# Reshaping a minibinder for a PIN domain-containing protein

We began with an 89-residue helical minibinder lying across a strand and a neighbouring helix of its target, a PIN domain-containing protein from Haloferacales. Nothing was measured: all structures and binding effects were computed.

The target: MTLVDSLPTRPLDDGEVAALNRSDAVELAIAVDDDDTPTDAVLLATASWVKALLLTDDGWEVVETVSLDDVERYEALRVCEETVRDARADE

The starting binder: SEEERVKREMRRILEEIRREEDPEILNRLYNELMELARRLIKIKERRRGIPPGDSSYAKALRIAEEKKEEDPEYASGLLLFISERIVRN

Folding the sequences together gives this model.
């Protein structure tokens, strides 16, 4: 069982996110950033889901998960990005 | 500037894609959009000092290119996702 198959329910540390980025199961990783700022949000996609991760004081929190059972991948990416941008705007 | 000309052309193609129904015309539009997205990402990488191909959008675009044959619906959706974001900045 790999990290990608069984994500903890707690915020992830930087090493765990780096491991996800390197995982063969993660087909796509997109940083949700502005040109000049450090990356604090990432969209990760596998064959079965898309997740949005947002960096908080406690670590990288999964703020959205969209299952690909019923939703096309590009729409899942859009939903996840929207959640990140809404979460940033509320800060 | 070259960046602004590429963005303007990409925006035009994105609008054409939204209203086009002919699959042959759509395929041509997607191919043009892919080439322009590749150019715009290169310009942005150079401006930001990112090594060529290392930005997350460059990697995502490469995935769209690789999936074009086996999963064209995913490839086109991913290309649209990338294109819409990179023309905003």
């Amino acid at each position: 069982m790999t990290l990608v198959d069984s994500l903890p329910t707690r915020p992830l540390d930087d090493g765990e996110v780096a491991a996800l980025n390197r995982s063969d199961a993660v087909e796509l990783a997109i940083a949700v950033d502005d040109d000049d700022t450090p990356t604090d949000a990432v969209l990760l996609a596998t064959a079965s889901w898309v997740k949005a991760l947002l960096l908080t004081d406690d670590g990288w929190e999964v703020v959205e998960t969209v299952s690909l059972d019923d939703v096309e991948r590009y729409e899942a990416l859009r939903v996840c990005e929207e959640t990140v941008r809404d979460a940033r705007a509320d800060e | 500037s070259e960046e602004e000309r590429v963005k303007r052309e990409m925006r035009r193609i994105l609008e054409e894609i939204r209203r086009e129904e002919d699959p042959e015309i759509l395929n041509r539009l997607y191919n043009e959009l892919m080439e322009l997205a590749r150019r715009l990402i290169k310009i942005k990488e150079r401006r930001r000092g990112i090594p060529p191909g290392d930005s997350s959008y460059a990697k995502a675009l490469r995935i769209a290119e690789e999936k074009k044959e086996e999963d064209p619906e995913y490839a086109s959706g991913l290309l649209l996702f990338i294109s819409e974001r990179i023309v905003r900045n």

Binder helix 3 lay along the strand bearing target L28 and I30. Helix 4 faced target R73 to E81, and helix 2 reached the acidic loop around target D35. A script made each mutant by swapping binder residues in the working design, the best one so far.

## I63→V, E73→D, F81→W, E84→Q

Binder F81 sat among target I30, L77, R78 and E81. I63 touched target L28, E73 lay near like-charged target E72, and E84 paired with target R78. Predicted affinity was lower, and no reliable pose emerged. Crowding by tryptophan or the lost salt bridge may have contributed.

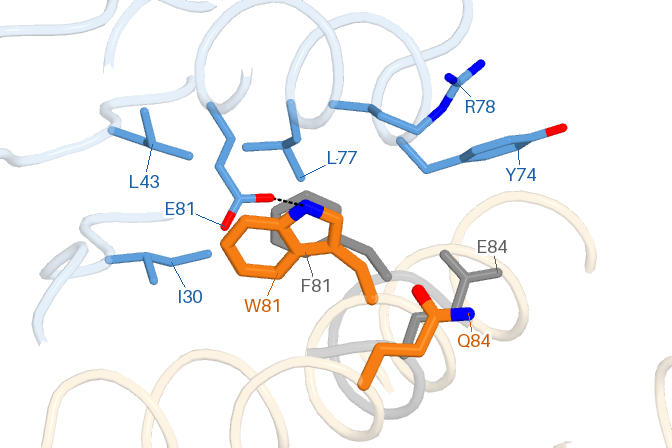
F81→W and E84→Q near target I30, L77, R78 and E81, with old side chains gray, new ones orange and target residues blue. Here and below, any dashes link polar atoms that lie close in one sampled model; a bond that most other predictions lack is treated as absent in the text.

## E21→D, P51→K, A58→S

None of these residues touched the target consistently. Predicted binding was about unchanged, so we kept the starting design. The replacements made no lasting contacts either, although binder F81 gained target Y74 and binder L78 left target L28.

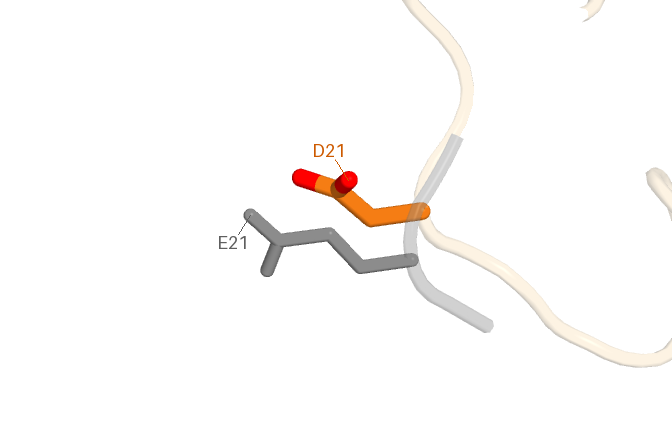
E21→D, with no target residue near enough to draw.

## R47→H, E84→Q

Binder R47 and E84 formed salt bridges with target D35 and R78, respectively. The pair of swaps was predicted to diminish binding and left the placement uncertain. Largely neutral replacements probably weakened the attraction to those charges.

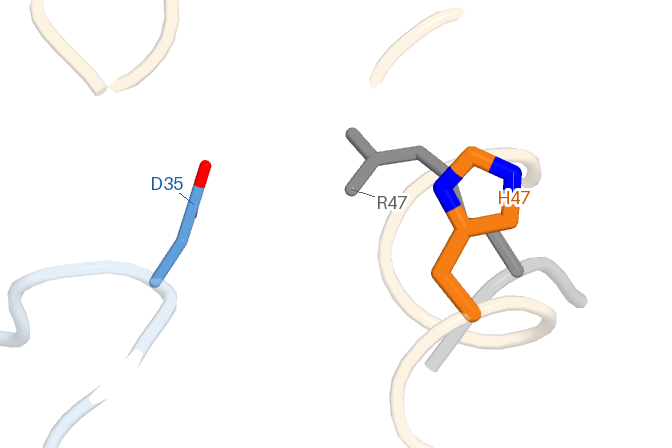
R47→H beside target D35.

## R48→M, A60→L, D71→E, N89→I

Binder R48 paired with target D35, which N89 grazed. A60 rested on target I30, and D71 paired with target R73. Predicted affinity was much lower, with no dependable pose. Methionine removed a charge, and leucine may have overfilled a space suited to alanine.

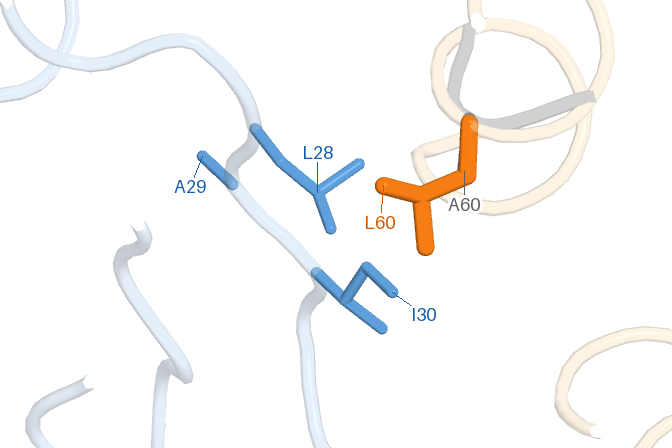
A60→L, overlaid on the earlier pose, near target L28, A29 and I30.

## G77→F, L78→Y, R88→D

Binder G77 skimmed target Y74, L78 leaned on target L28, and R88 lay near like-charged target R85. The mutant was predicted to diminish binding sharply and could not be placed reliably. Two adjacent rings perhaps held helix 4 off the surface.

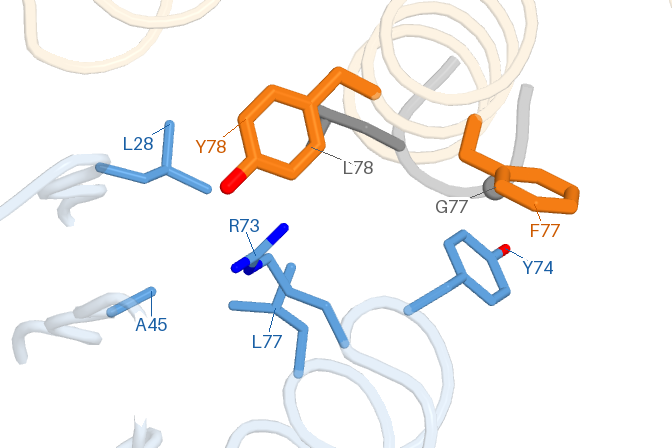
L78→Y and G77→F near target L28, R73 and Y74.

## Y74→F, G77→N, L78→M

The binder's Y74 lay against target R73, with G77 grazing target Y74 and L78 on target L28. Predicted affinity was lower. Without a trustworthy pose, we could not tell which swap was responsible.

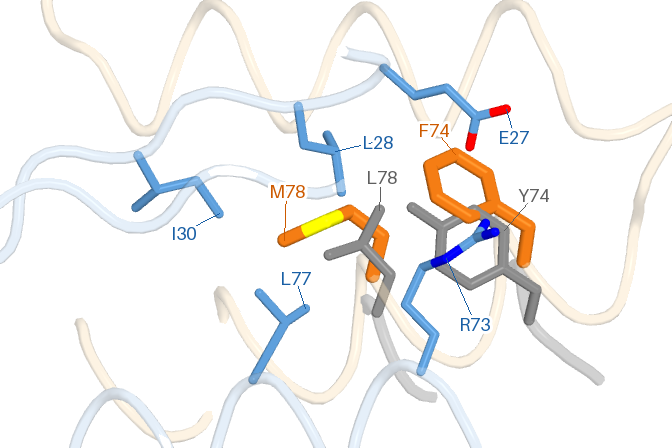
L78→M and Y74→F near target E27, L28 and R73.

## R47→K, G77→L, F81→M

Binder R47 paired with target D35, G77 brushed target Y74, and F81 spanned the target's strand and helix. Predicted affinity was far lower, and the placement was unresolved. Flexible methionine may have been a poor substitute for a flat, rigid ring, though the other swaps could also have mattered.

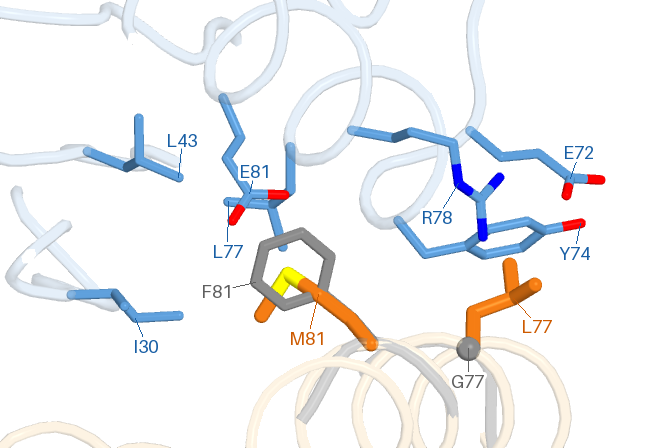
F81→M and G77→L, overlaid on the earlier pose, near target I30, Y74 and L77.

## K42→R, Y57→K, I63→V, Y74→F

Binder Y57, I63 and Y74 touched target I30, L28 and R73, respectively, while K42 had no regular partner. This mutant was predicted to boost binding and became the working design.

K57 hydrogen-bonded to the backbone of target A31. V63 and F74 kept the old contacts, while binder R47 lost its salt bridge. Lysine plausibly suited the approach to the acidic loop, but its contribution was not isolated.

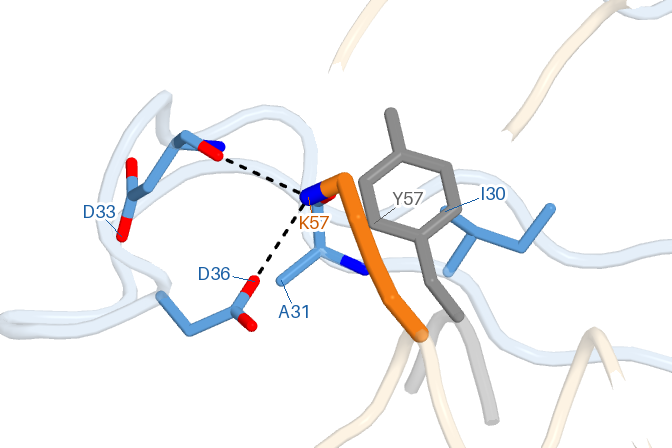
Y57→K near target I30, A31, D33 and D36.

## M34→F, G77→N

Binder M34 made no lasting contact, and G77 hardly reached target Y74. Predicted affinity stayed about level, so neither swap was kept. N77 settled against target Y74, and binder K44 and R47 paired with target D35, but binder D71 lost target R73. Gains and losses may have cancelled.

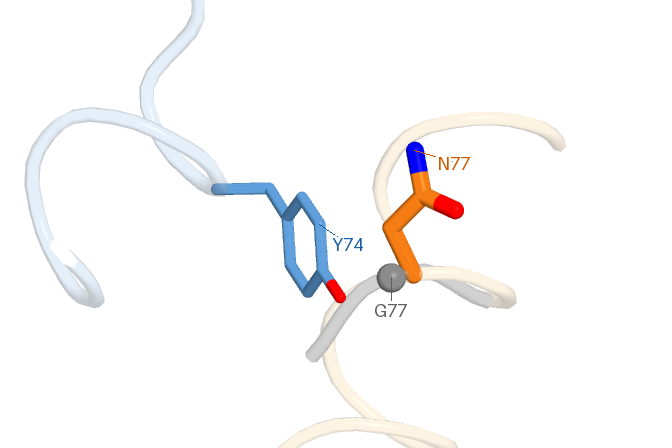
G77→N beside target Y74.

## R48→Y, V63→K, F81→N

Binder R48 hydrogen-bonded to the backbone of target D35, V63 touched target L28, and F81 nestled among target residues including I30, L43 and L77. These swaps were predicted to diminish binding greatly, leaving no credible pose. Small, polar asparagine was probably ill suited to that greasy patch.

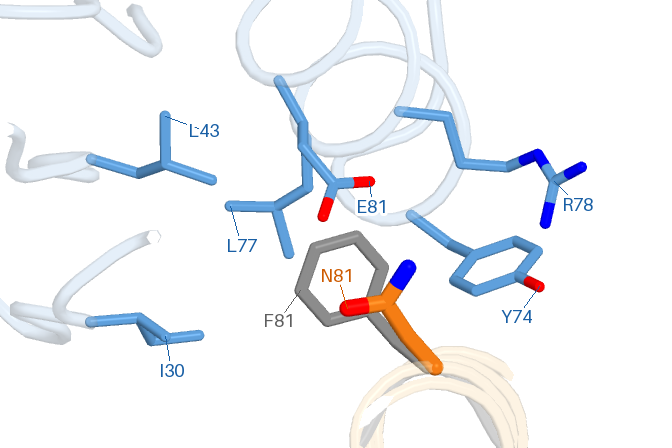
F81→N, overlaid on the earlier pose, near target I30, L43 and L77.

## G77→N, L78→V, R88→E

Binder G77 still grazed target Y74, L78 touched target L28, and R88 now lacked a steady partner. Predicted affinity was higher, and we carried all three swaps forward.

N77 and binder E84 both engaged target Y74, V78 retained target L28, and binder K67 paired with target E27. Binder D71 lost its salt bridge, and F81 left target I30 and R78. Since earlier mutants containing G77→N had not improved, any benefit from it apparently depended on context, perhaps on the smaller valine next door.

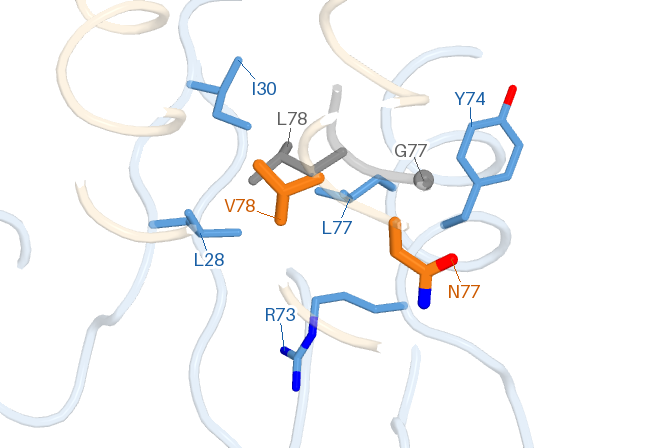
L78→V and G77→N near target L28, R73 and Y74.

## S56→W, N77→W, F81→M

Binder S56 touched target I30 and hydrogen-bonded to the backbone of target A31. N77 lay on target Y74, and F81 among target L43, Y74, L77 and E81. Predicted affinity was much lower, with the pose in doubt. The tryptophans may have crowded close-fitting sites while F81's packing was lost.

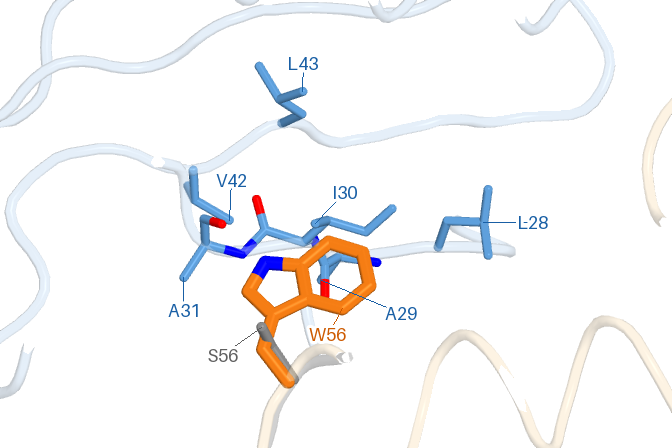
S56→W, overlaid on the earlier pose, near target A29, I30 and A31.

## K57→H, V63→K

Binder K57 hydrogen-bonded to target A31, and V63 rested on target L28. Predicted binding hardly moved, and the working design stood. H57 only brushed target I30 and A31, as K63 did target E27. New contacts, binder N77 with target R73 and binder F81 with target I30, may have compensated.

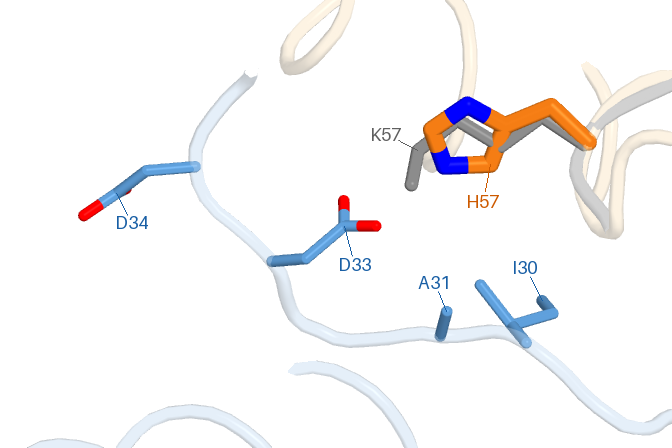
K57→H near target I30, A31, D33 and D34.

## K44→H, R48→Y, F74→E, N89→Y

Binder F74 covered target E27, L28 and R73. R48 and N89 hydrogen-bonded to target D35 and D34, respectively, while K44 had no steady partner. The mutant was predicted to diminish binding severely.

Yet E74 formed a salt bridge with target R73, and the other replacements all touched the acidic loop. Those contacts perhaps could not repay the loss of the ring over target L28 and of positive charge beside the loop.

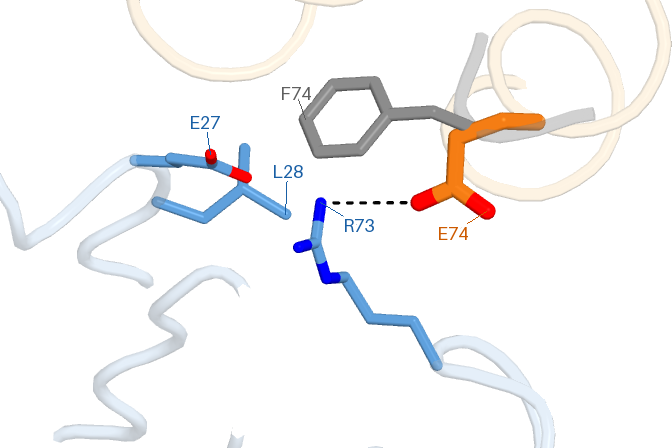
F74→E near target E27, L28 and R73.

## R48→K, S56→Y, V63→R, F74→W

Binder R48 held target D35, S56 met target I30 and A31, and V63 and F74 shared target L28. Predicted affinity was far lower.

Y56 spread to target N21 and V42, R63 hydrogen-bonded to the backbone of target N21 and V26, and W74 reached target A45 and L77. K48 retained target D35. However, binder A60, K67 and E84 lost contacts with target I30, E27 and Y74, respectively, suggesting that added bulk disturbed the fit.

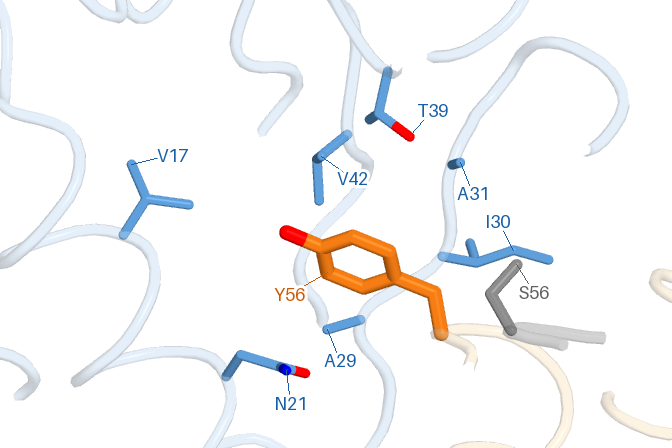
S56→Y near target N21, I30, A31 and V42.

## V63→T, V78→F, L80→W, F81→V

Both binder valines touched target L28, L80 touched target Y74, and F81 lay by target L43 and L77. Together the swaps were predicted to diminish binding steeply, and no convincing placement remained. Helix 4 probably became too bulky at 78 and 80, too small at 81, or both.

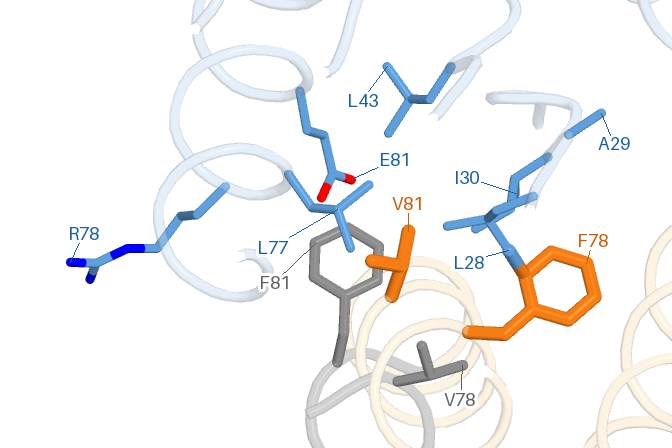
F81→V and V78→F near target L28, I30, L43 and L77.

## K59→V, E70→S

Neither of these helix 3 residues made steady target contact. Predicted affinity was higher, and we kept both swaps. The new side chains had no regular partners either, but binder R48 gained a hydrogen bond to the backbone of target D34, and binder N77 reached target R73. The effect was presumably indirect; the contacts did not reveal its cause.

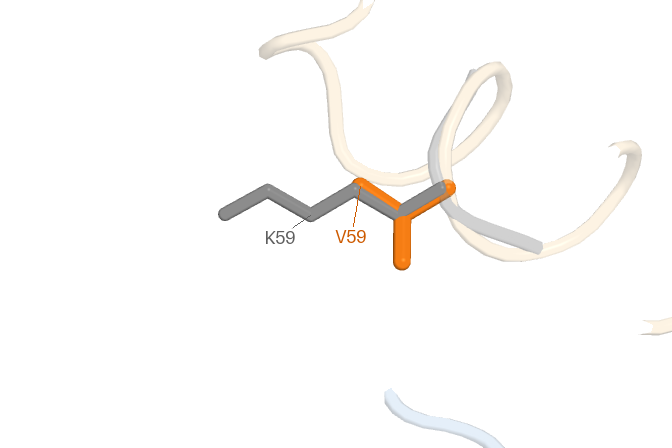
K59→V, with no target residue near enough to draw.

## What this target wants

That mutant was the best overall, with predicted affinity far higher than at the start. It carried K42→R, Y57→K, K59→V, I63→V, E70→S, Y74→F, G77→N, L78→V and R88→E.

The final binder: SEEERVKREMRRILEEIRREEDPEILNRLYNELMELARRLIRIKERRRGIPPGDSSKAVALRVAEEKKESDPEFASNVLLFISERIVEN

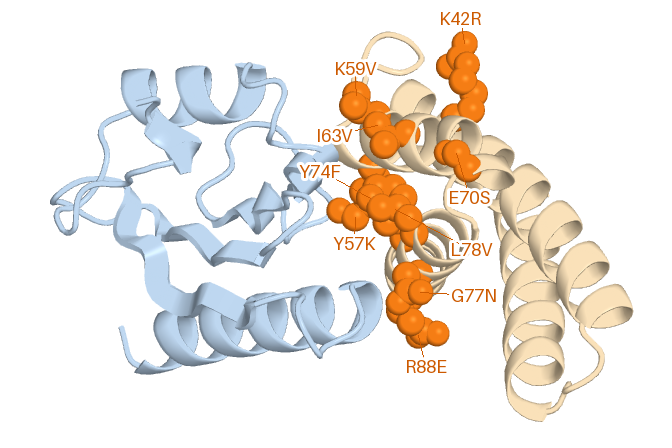
The final complex, with the target pale blue, the binder pale orange and changed side chains as orange spheres.

The predictions favored a close-fitting hydrophobic centre: binder F81 against target L43, Y74 and L77, binder F74, V63 and V78 around target L28, and small binder S56 and A60 over target I30.

Around it, they favored polar binder N77 and E84 at target Y74, and positive side chains facing acids: binder K44, R48 and K57 at the loop around target D34, K67 at target E27, and R85 at target E81. Positions 57 and 63 tolerated some variation.

They disfavored every mutant that replaced binder F81 or R48, enlarged 56 or 60, or put a ring at 77 or 78. Those swaps always came with others, so each warning remained an inference.